Target: the integrase DNA-binding domain-containing protein from Acinetobacter, MLKAQEIKDAKHSGIGKAPLKLSDGGGLQLHVFANGRKTWIYSYRFQGKQKNITLGKYPQMTTIVARSSAANLKKQLAENPDKELVLTNRKRLCCTNLSVKAFSAI
Starting binder, a nanobody numbered sequentially along the chain shown: QVQLQESGGGLVQAGGSLRLSCVASGRIEDYDAMVWFRQAPGKERKFVAAIHFQMTMYAESVKGRFTISRDNAKNTVHLQMNSLKPEDTAVYYCHSYDFFTDEQYWGKGTQVTVSS

The two are predicted to dock like this:
């Protein structure tokens, strides 16, 4: 798991266009871009392919909120292994303990 | 826009207990991540406890002593603090994150002082 100072101090090298990717474990990553933006990503495998879901931006989404979100998505994927997590369904999967009907109109 | 108001802080002797409350101006739902942070003088704000759906998380320093809970009917989050130590002395902040707007909210904090 990443320490708070590692997250705060993480900086892109300035070389290349790919983000710096820091793993927090459990599929949670921090992506650090050349412009200084930091984004929480949930990375998982579905039917043999790597998939990514954007959770939110650091620091507006704190590390603990990112971790709790990733843990809830991991639980949802384990409970529904035949469903792909998608960006639109991120809100529904983050809210799966609420009725899916409450968020299907989004 | 959500406003958070903490209460229940105060002065207590080591080994004592306090119960903090955080009342939100809007409804608190299970999908809302609700978090307690604390900040000791001259130190950075640190995570204490979080509740998100049925998941609870605790800083290692408070595990077994603190319990976070949520009462959605009253738009309130609680932090039950038992076996308090002088190291727990800090301003305690309630925090929430809105996944639909990507906005974070913070209360103004409540002081907890644990005397030895």
């Amino acid at each position: 798991m990443l320490k708070a100072q590692e997250i705060k101090d993480a900086k892109h090298s300035g070389i290349g266009k790919a983000p710096l990717k820091l793993s927090d474990g459990g599929g949670l990553q921090l992506h650090v871009f050349a412009n200084g933006r930091k984004t929480w990503i949930y990375s998982y495998r579905f039917q043999g392919k790597q998939k990514n879901i954007t959770l939110g931006k650091y620091p507006q989404m704190t590390t603990i909120v990112a971790r709790s979100s990733a843990a809830n998505l991991k639980k949802q994927l384990a409970e529904n292994p035949d469903k792909e997590l998608v960006l639109t369904n991120r809100k529904r999967l983050c809210c799966t303990n609420l009725s899916v009907k409450a968020f299907s109109a989004i | 826009q959500v406003q958070l108001q903490e209460s229940g802080g105060g002065l207590v002797q080591a080994g004592g207990s306090l119960r903090l409350s955080c009342v939100a101006s809007g409804r608190i739902e299970d999908y809302d991540a609700m978090v307690w942070f604390r900040q000791a003088p001259g130190k950075e704000r640190k995570f204490v406890a979080a509740i998100h759906f049925q998941m609870t998380m605790y800083a290692e320093s408070v595990k077994g002593r603190f319990t976070i809970s949520r009462d959605n009917a009253k738009n309130t989050v609680h932090l039950q603090m038992n076996s308090l130590k002088p190291e727990d002395t800090a301003v305690y902040y309630c925090h929430s994150y809105d996944f639909f707007t990507d906005e974070q909210y913070w209360g103004k904090g409540t002081q907890v002082t644990v005397s030895s």

The structures and binding effects described here are all computed estimates, not measurements, and only experiments could confirm them.

## Variant 1: D30E/F99V

Now, when it comes to D30E/F99V, predicted binding to the target got worse, so the starting design remained the best design so far. Asp30, in CDR1, had no steady contact with the target, and neither did Glu30. Phe99, in CDR3, had packed against the target's Met61 and Val65; Val99 kept only a slight touch on Met61. The binder's Met55 gained packing on the target's Asn72. A likely reason is that valine was too small to fill the space phenylalanine had occupied, though the two replacements were not separated.

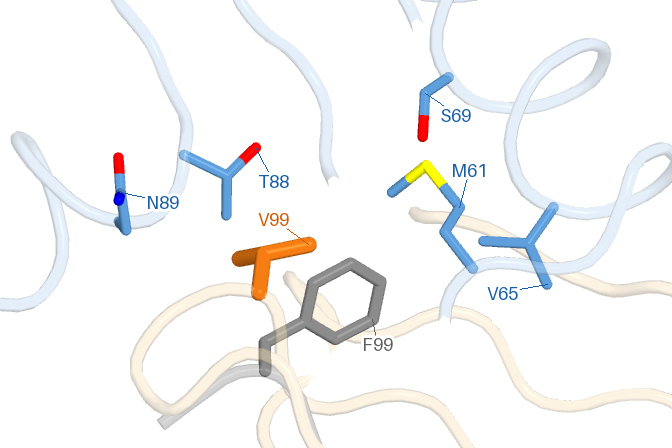
F99V, with the old side chain in gray, the new one in orange and the target's residues, including Met61 and Val65, in blue. The close-ups each come from a single predicted structure, whose polar contacts are dashed; a bond that most other predictions lack is treated as absent in the text.

## Variant 2: D30R

D30R, within the binding region of the binder, was predicted to favor binding to the target, and it was carried forward as the best design so far. Position 30 had no steady target contact before or after, so the replaced side chain does not explain the gain directly. The modelled differences lay elsewhere in the binder: Phe37 now packed on the target's Ile64, Met55 on Asn72 and Met57 on Arg67. The swap turned a negative charge into a positive one, which may have mattered at longer range, but the contacts cannot show that.

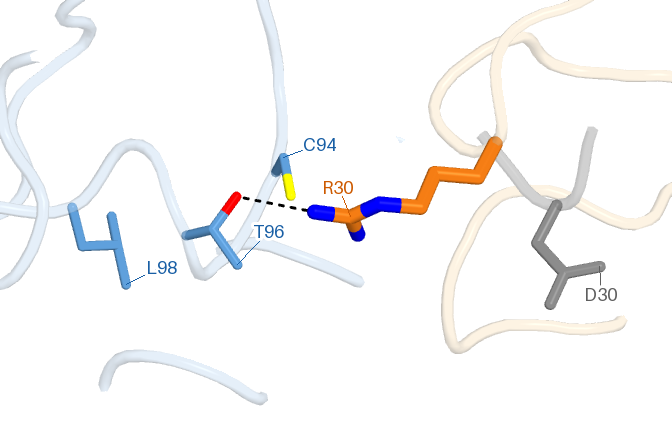
D30R, drawn with the target's Cys94, Thr96 and Leu98.

## Variant 3: H95L/F99Q

In this model, H95L/F99Q appeared to leave the binder far worse at binding the target, and the D30R design was kept. Both positions are in CDR3. His95 had packed on the target's Thr62, and Phe99 on Met61 and Val65. The model could not place either new side chain with confidence, so their new contacts cannot be read. Glutamine is polar and lacks an aromatic ring, which probably suited the greasy surface of Met61 and Val65 poorly. How much H95L contributed is unknown.

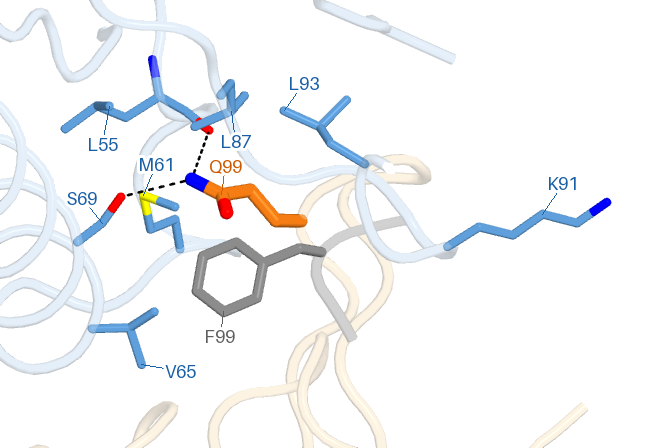
F99Q, drawn with target residues including Met61, Val65 and Leu93.

## Variant 4: Y31N/M55N

The Y31N/M55N variant's predicted binding to the target underperformed the running best, which stayed as it was. Tyr31, in CDR1, had packed on the target's Arg92, while Asn31 found no steady partner. Met55, in CDR2, had packed on Ala71 and Asn72; Asn55 instead formed a hydrogen bond to Asn72. His52 also gained a hydrogen bond to Asn72, but the binder lost Met57's packing on Arg67 and Asp102's salt bridge with Lys91. The new polar contacts perhaps did not make up for the lost bulk, and the two replacements cannot be told apart.

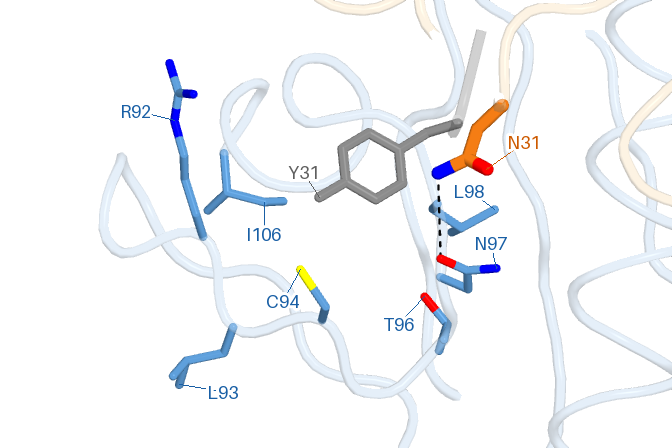
Y31N, drawn with target residues including Arg92, Leu93 and Ile106.

## Variant 5: H52L/F53T

Tagged H52L/F53T, the binder was now predicted to bind the target less readily, and the best design so far did not change. Both residues are in CDR2. His52 had packed on the target's Ser68 and Ser69, with a hydrogen bond to Ser68 and another from its backbone to Asn72. Leu52 kept the packing but neither bond. Phe53 had packed on Asn72, which Thr53 only grazed. Leucine's side chain cannot form hydrogen bonds and threonine is much smaller than phenylalanine, so either replacement could have contributed.

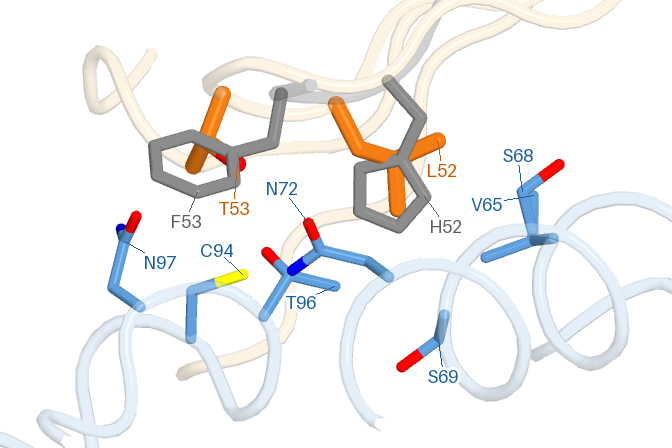
H52L/F53T, drawn with target residues including Ser68, Ser69 and Asn72.

## Variant 6: M55Y

If M55Y had gone ahead, the running best would have been much the better binder of the target, according to the prediction, so the replacement was dropped. Met55, in CDR2, had packed on Ala71 and Asn72 of the target. Tyr55 packed on Ser68 and Ala71 instead, giving up Asn72. His52 gained a hydrogen bond to Asn72, yet Phe37 lost its packing on Ile64. Tyrosine is bulkier and more rigid than methionine, and it may have fitted this part of the target's helical surface less easily.

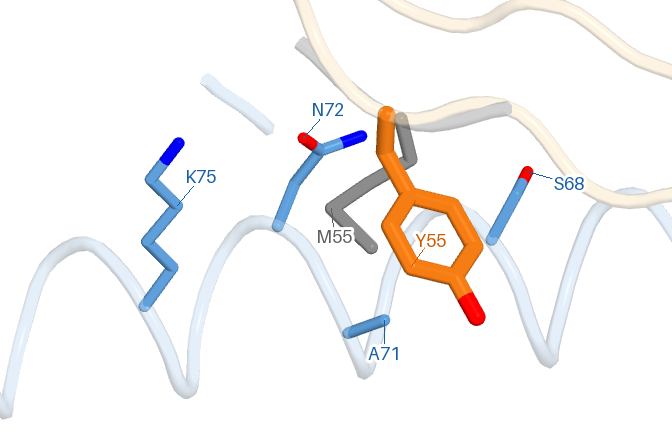
M55Y, drawn with the target's Ser68, Ala71, Asn72 and Lys75.

## Variant 7: F99W

Now, when it comes to F99W, binding to the target was predicted to get worse, and the D30R design stayed in place. Phe99 had packed on the target's Met61 and Val65. Trp99 packed on Leu93 instead, and the whole binder shifted in its modelled position. His52 gained a hydrogen bond to Asn72, while Met55 lost its packing on Asn72 and Phe100 lost its packing on Arg92. Tryptophan is aromatic like phenylalanine but larger, so excess size is a plausible cause.

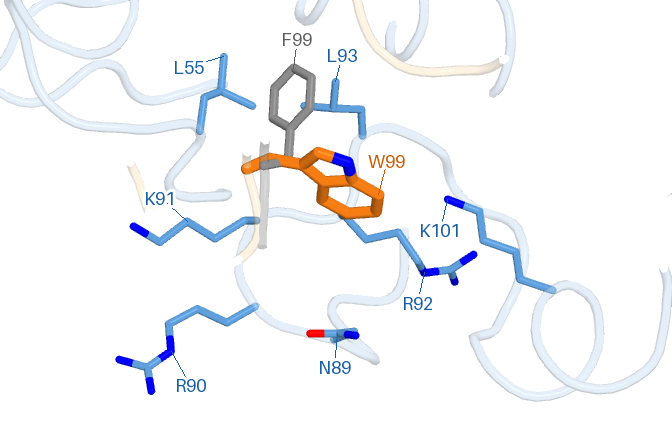
F99W, drawn with target residues including Arg90, Arg92 and Leu93.

## Variant 8: F53Y/D98T

F53Y/D98T, within the binding region of the binder, was predicted to favor binding to the target, and both replacements were carried forward together. Phe53, in CDR2, had packed on the target's Asn72; Tyr53 kept that contact and added Ile106. Position 98, in CDR3, had no steady target contact as either aspartate or threonine. Nearby, Phe100 gained packing on Leu93, while Asp102 lost its salt bridge with Lys91. Tyrosine keeps the aromatic ring and adds a polar group, which may suit a site offering both Asn72 and Ile106, but D98T could equally have helped.

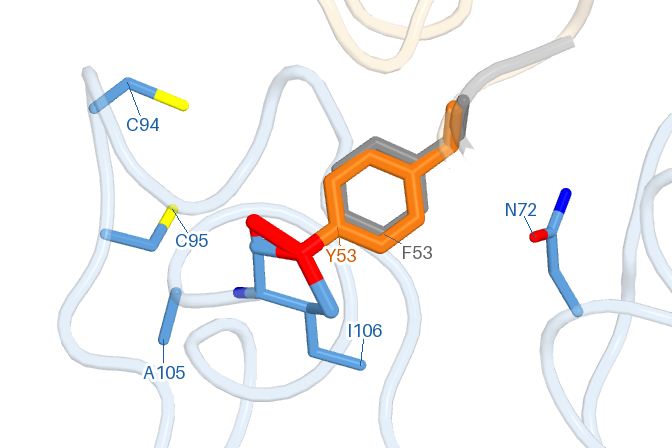
F53Y, drawn with target residues including Asn72 and Ile106.

## Variant 9: Y31R

In this model, Y31R appeared to leave the binder far worse at binding the target, so the best design so far was unchanged. In that design, Tyr31 of CDR1 made only a slight touch on the target's Phe103. Arg31 made an equally slight one on Thr88. The larger differences were elsewhere: Phe37 lost its packing on Ile64, and His52 and Gln54 both lost backbone hydrogen bonds to Asn72. Losing the aromatic ring may have been the trigger, though such a faint contact does not fully explain so large a drop.

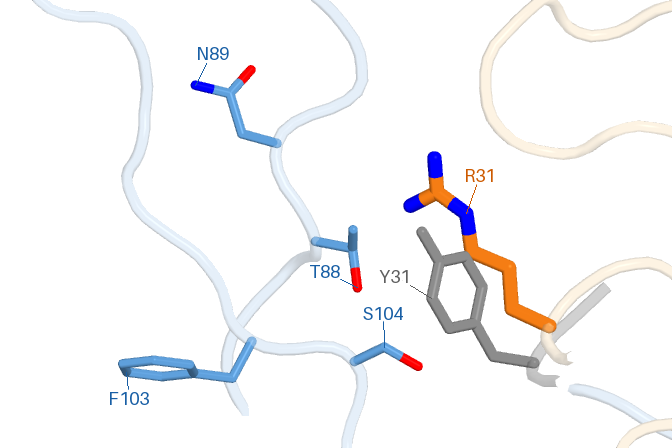
Y31R, drawn with the target's Thr88, Asn89, Phe103 and Ser104.

## Variant 10: Y31E

The Y31E variant's predicted binding to the target fell far short of the running best, which was retained. Tyr31's slight touch on the target's Phe103 disappeared, and Glu31 gained no steady contact. The binder shifted in its modelled position, again losing Phe37's packing on Ile64 and the backbone hydrogen bonds from His52 and Gln54 to Asn72. Arginine and glutamate carry opposite charges, yet both fared badly here, so the shared loss of the aromatic ring is a better explanation than charge.

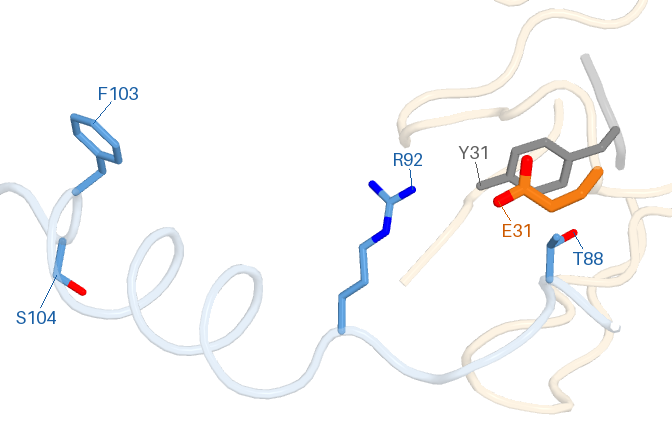
Y31E, drawn with the target's Thr88, Arg92, Phe103 and Ser104.

## Variant 11: Y53W

Tagged Y53W, the binder was predicted to bind the target about as before, and the best design so far was kept. Tyr53, in CDR2, had packed on the target's Asn72 and Ile106. Trp53 held on to Asn72 and exchanged Ile106 for Phe103. Tryptophan is also a large aromatic residue, which probably let it cover a similar patch of the target despite its different shape.

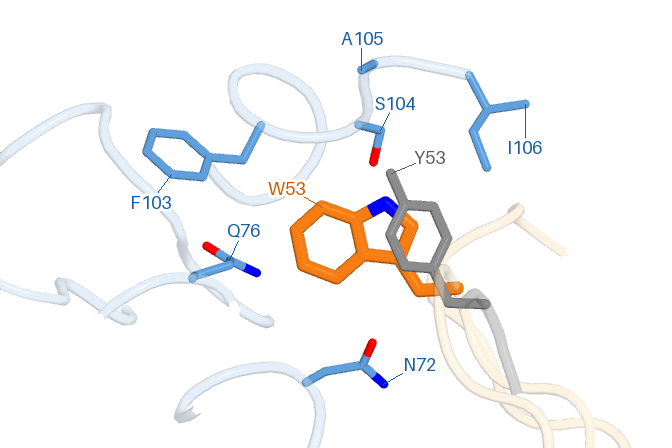
Y53W, drawn with target residues including Asn72, Phe103 and Ile106.

## Variant 12: H52Y

If H52Y had gone ahead, the running best would have been by far the better binder of the target, the model predicted, so His52 stayed. It had packed on the target's Ser68 and Ser69, with a hydrogen bond to Ser68 and a backbone one to Asn72. Tyr52 packed on all three residues but formed neither bond. Phe99 gained packing on Arg90, while Phe37 lost Ile64 and Gln54 lost its backbone hydrogen bond to Asn72. The bulkier tyrosine may have filled the space without replacing histidine's polar contacts.

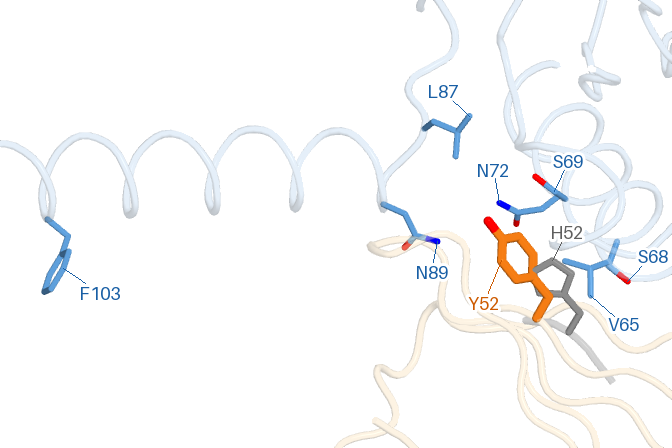
H52Y, drawn with target residues including Ser68, Ser69 and Asn72.

## Variant 13: Q54D

Now, when it comes to Q54D, binding to the target was predicted to get far worse, and Gln54 was retained. This CDR2 residue had met the target through its backbone, which formed a hydrogen bond to Asn72. Asp54 had no steady contact. His52 lost its own backbone hydrogen bond to Asn72, Phe37 its packing on Ile64 and Phe100 its packing on Leu93. Aspartate is shorter than glutamine and negatively charged, and either difference may have disturbed this stretch; the contacts do not say which.

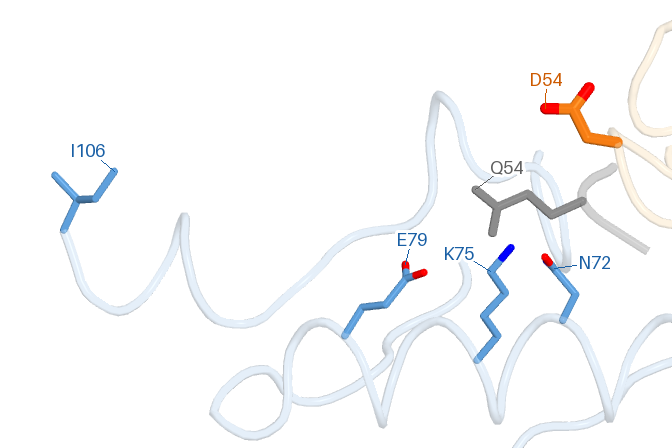
Q54D, drawn with the target's Asn72, Lys75, Glu79 and Ile106.

## Variant 14: A50L/Y53I

A50L/Y53I, within the binding region of the binder, was predicted to have a neutral influence on binding to the target, and the best design so far was left alone. Both positions are in CDR2. Ala50 had only grazed the target's Ile64, whereas Leu50 packed on Ile64, Val65 and Ser68. Ile53 kept Tyr53's packing on Ile106 but lost Asn72. Val35 and Phe37 lost their packing on Ile64, and Gln54 lost its backbone hydrogen bond to Asn72. Leucine's extra greasy surface may have offset these losses, but the pair was not tested separately.

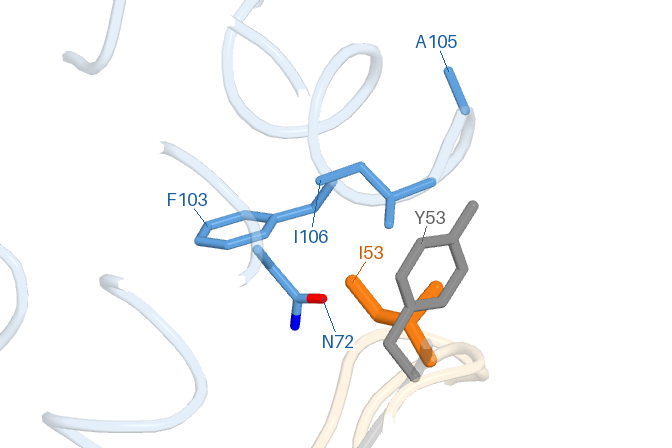
Y53I, drawn with the target's Asn72, Phe103, Ala105 and Ile106.

## Variant 15: Y31K

In this model, Y31K appeared to leave the binder far worse at binding the target, and Tyr31 was kept. Lys31 lost the slight touch on the target's Phe103 and found no steady partner. The binder shifted in its modelled position: Phe37 moved from Ile64 to Thr62, and Phe99 gained packing on Ser69. His52 lost its backbone hydrogen bond to Asn72, and Tyr53 its packing on the same residue. As with the other replacements here, the missing aromatic ring is the likeliest common cause.

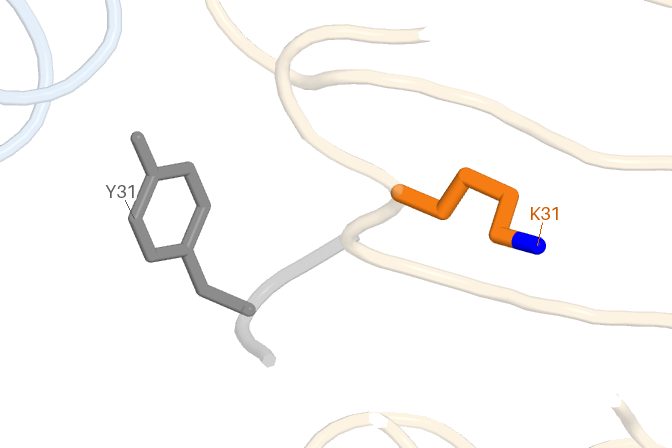
Y31K, with the old binder laid onto the new pose and no target residue close enough to be drawn.

## Variant 16: R30K

The R30K variant's predicted binding to the target paralleled the running best, which was kept. Arg30, in CDR1, had made only a slight touch on the target's Ile106, and Lys30 made no steady contact. Both side chains are long and positively charged, so little else would be expected to change, and a contact that faint was probably worth little.

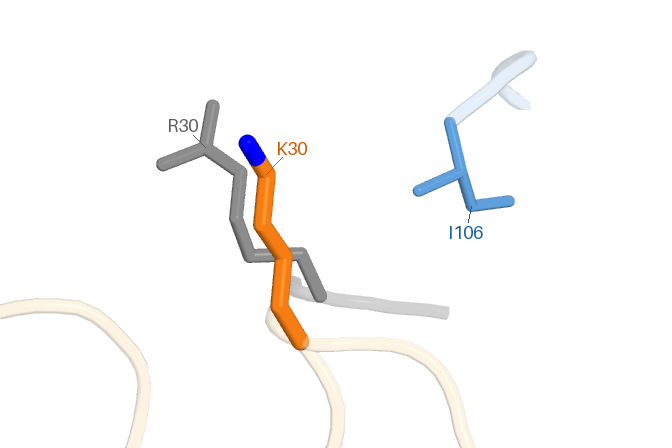
R30K, drawn with the target's Ile106.

## Variant 17: R30T

Tagged R30T, the binder was predicted to bind the target much as before, and Arg30 remained. Thr30 also lost the slight touch on the target's Ile106. Threonine is short and uncharged, so a positive charge does not seem to be needed at this position. The earlier gain from D30R may therefore have owed more to removing aspartate's negative charge than to adding a positive one.

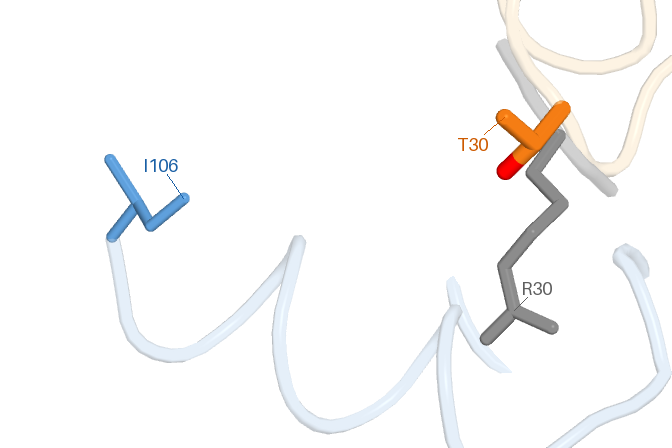
R30T, drawn with the target's Ile106.

## Variant 18: Y53N

If Y53N had gone ahead, the running best would have remained the better binder of the target, by the model's estimate, so Tyr53 was kept. Tyr53 had packed on the target's Asn72 and Ile106, while Asn53 only grazed Asn72 and Asn97. Phe99 gained packing on Cys94, but Gln54 lost its backbone hydrogen bond to Asn72 and Phe100 its packing on Leu93. Asparagine is small and polar, and probably could not cover the surface that tyrosine had.

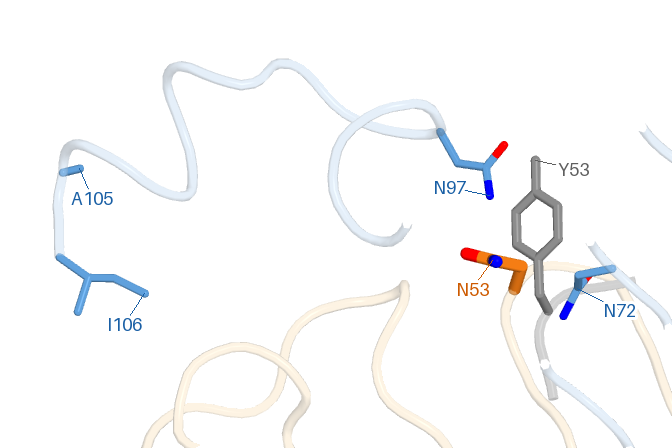
Y53N, drawn with the target's Asn72, Asn97, Ala105 and Ile106.

## What this target wants from a binder

The best design overall was the starting nanobody with D30R, F53Y and D98T, and it was predicted to bind far better than the start.

Final design: QVQLQESGGGLVQAGGSLRLSCVASGRIERYDAMVWFRQAPGKERKFVAAIHYQMTMYAESVKGRFTISRDNAKNTVHLQMNSLKPEDTAVYYCHSYTFFTDEQYWGKGTQVTVSS

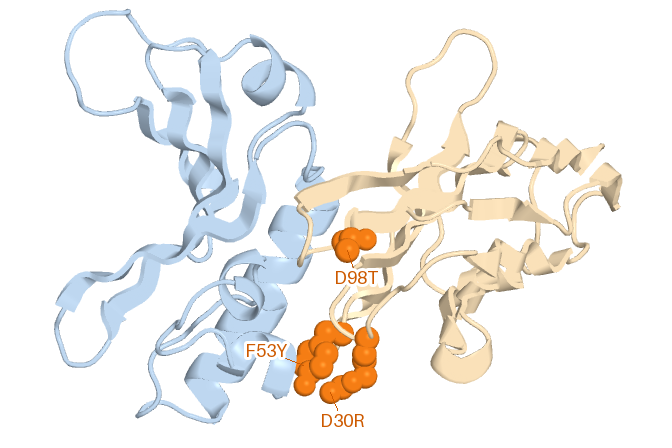
The whole final complex, with the target in pale blue, the binder in pale orange and the side chains that differ from the start as orange spheres.

The predictions favor a greasy center framed by a few polar contacts. Ala33, Val35, Phe37 and Phe47 of the binder gather around the target's Val65 and Ile64; none of the four was replaced, so their importance is inferred from contacts alone. In CDR3, position 99 favors phenylalanine against Met61 and Val65. Tryptophan alone was worse there, while valine and glutamine also did worse, each alongside another replacement.

In CDR2, His52 is best kept for its bonds to Ser68 and Asn72, since tyrosine did far worse and leucine did worse in a pair. Gln54 should not become aspartate. Met55 favors a flexible, greasy side chain over tyrosine, with asparagine less clear because it was paired. Position 53 suits a large aromatic side chain such as tyrosine or tryptophan and disfavors asparagine; isoleucine held level only alongside A50L.

In CDR1, Tyr31 should stay: arginine, glutamate and lysine were all far worse, although its direct contact is slight. Position 30 accepts arginine, lysine or threonine about equally, and aspartate is best avoided. Thr98 belongs to the best design, but its own share of the gain remains unknown.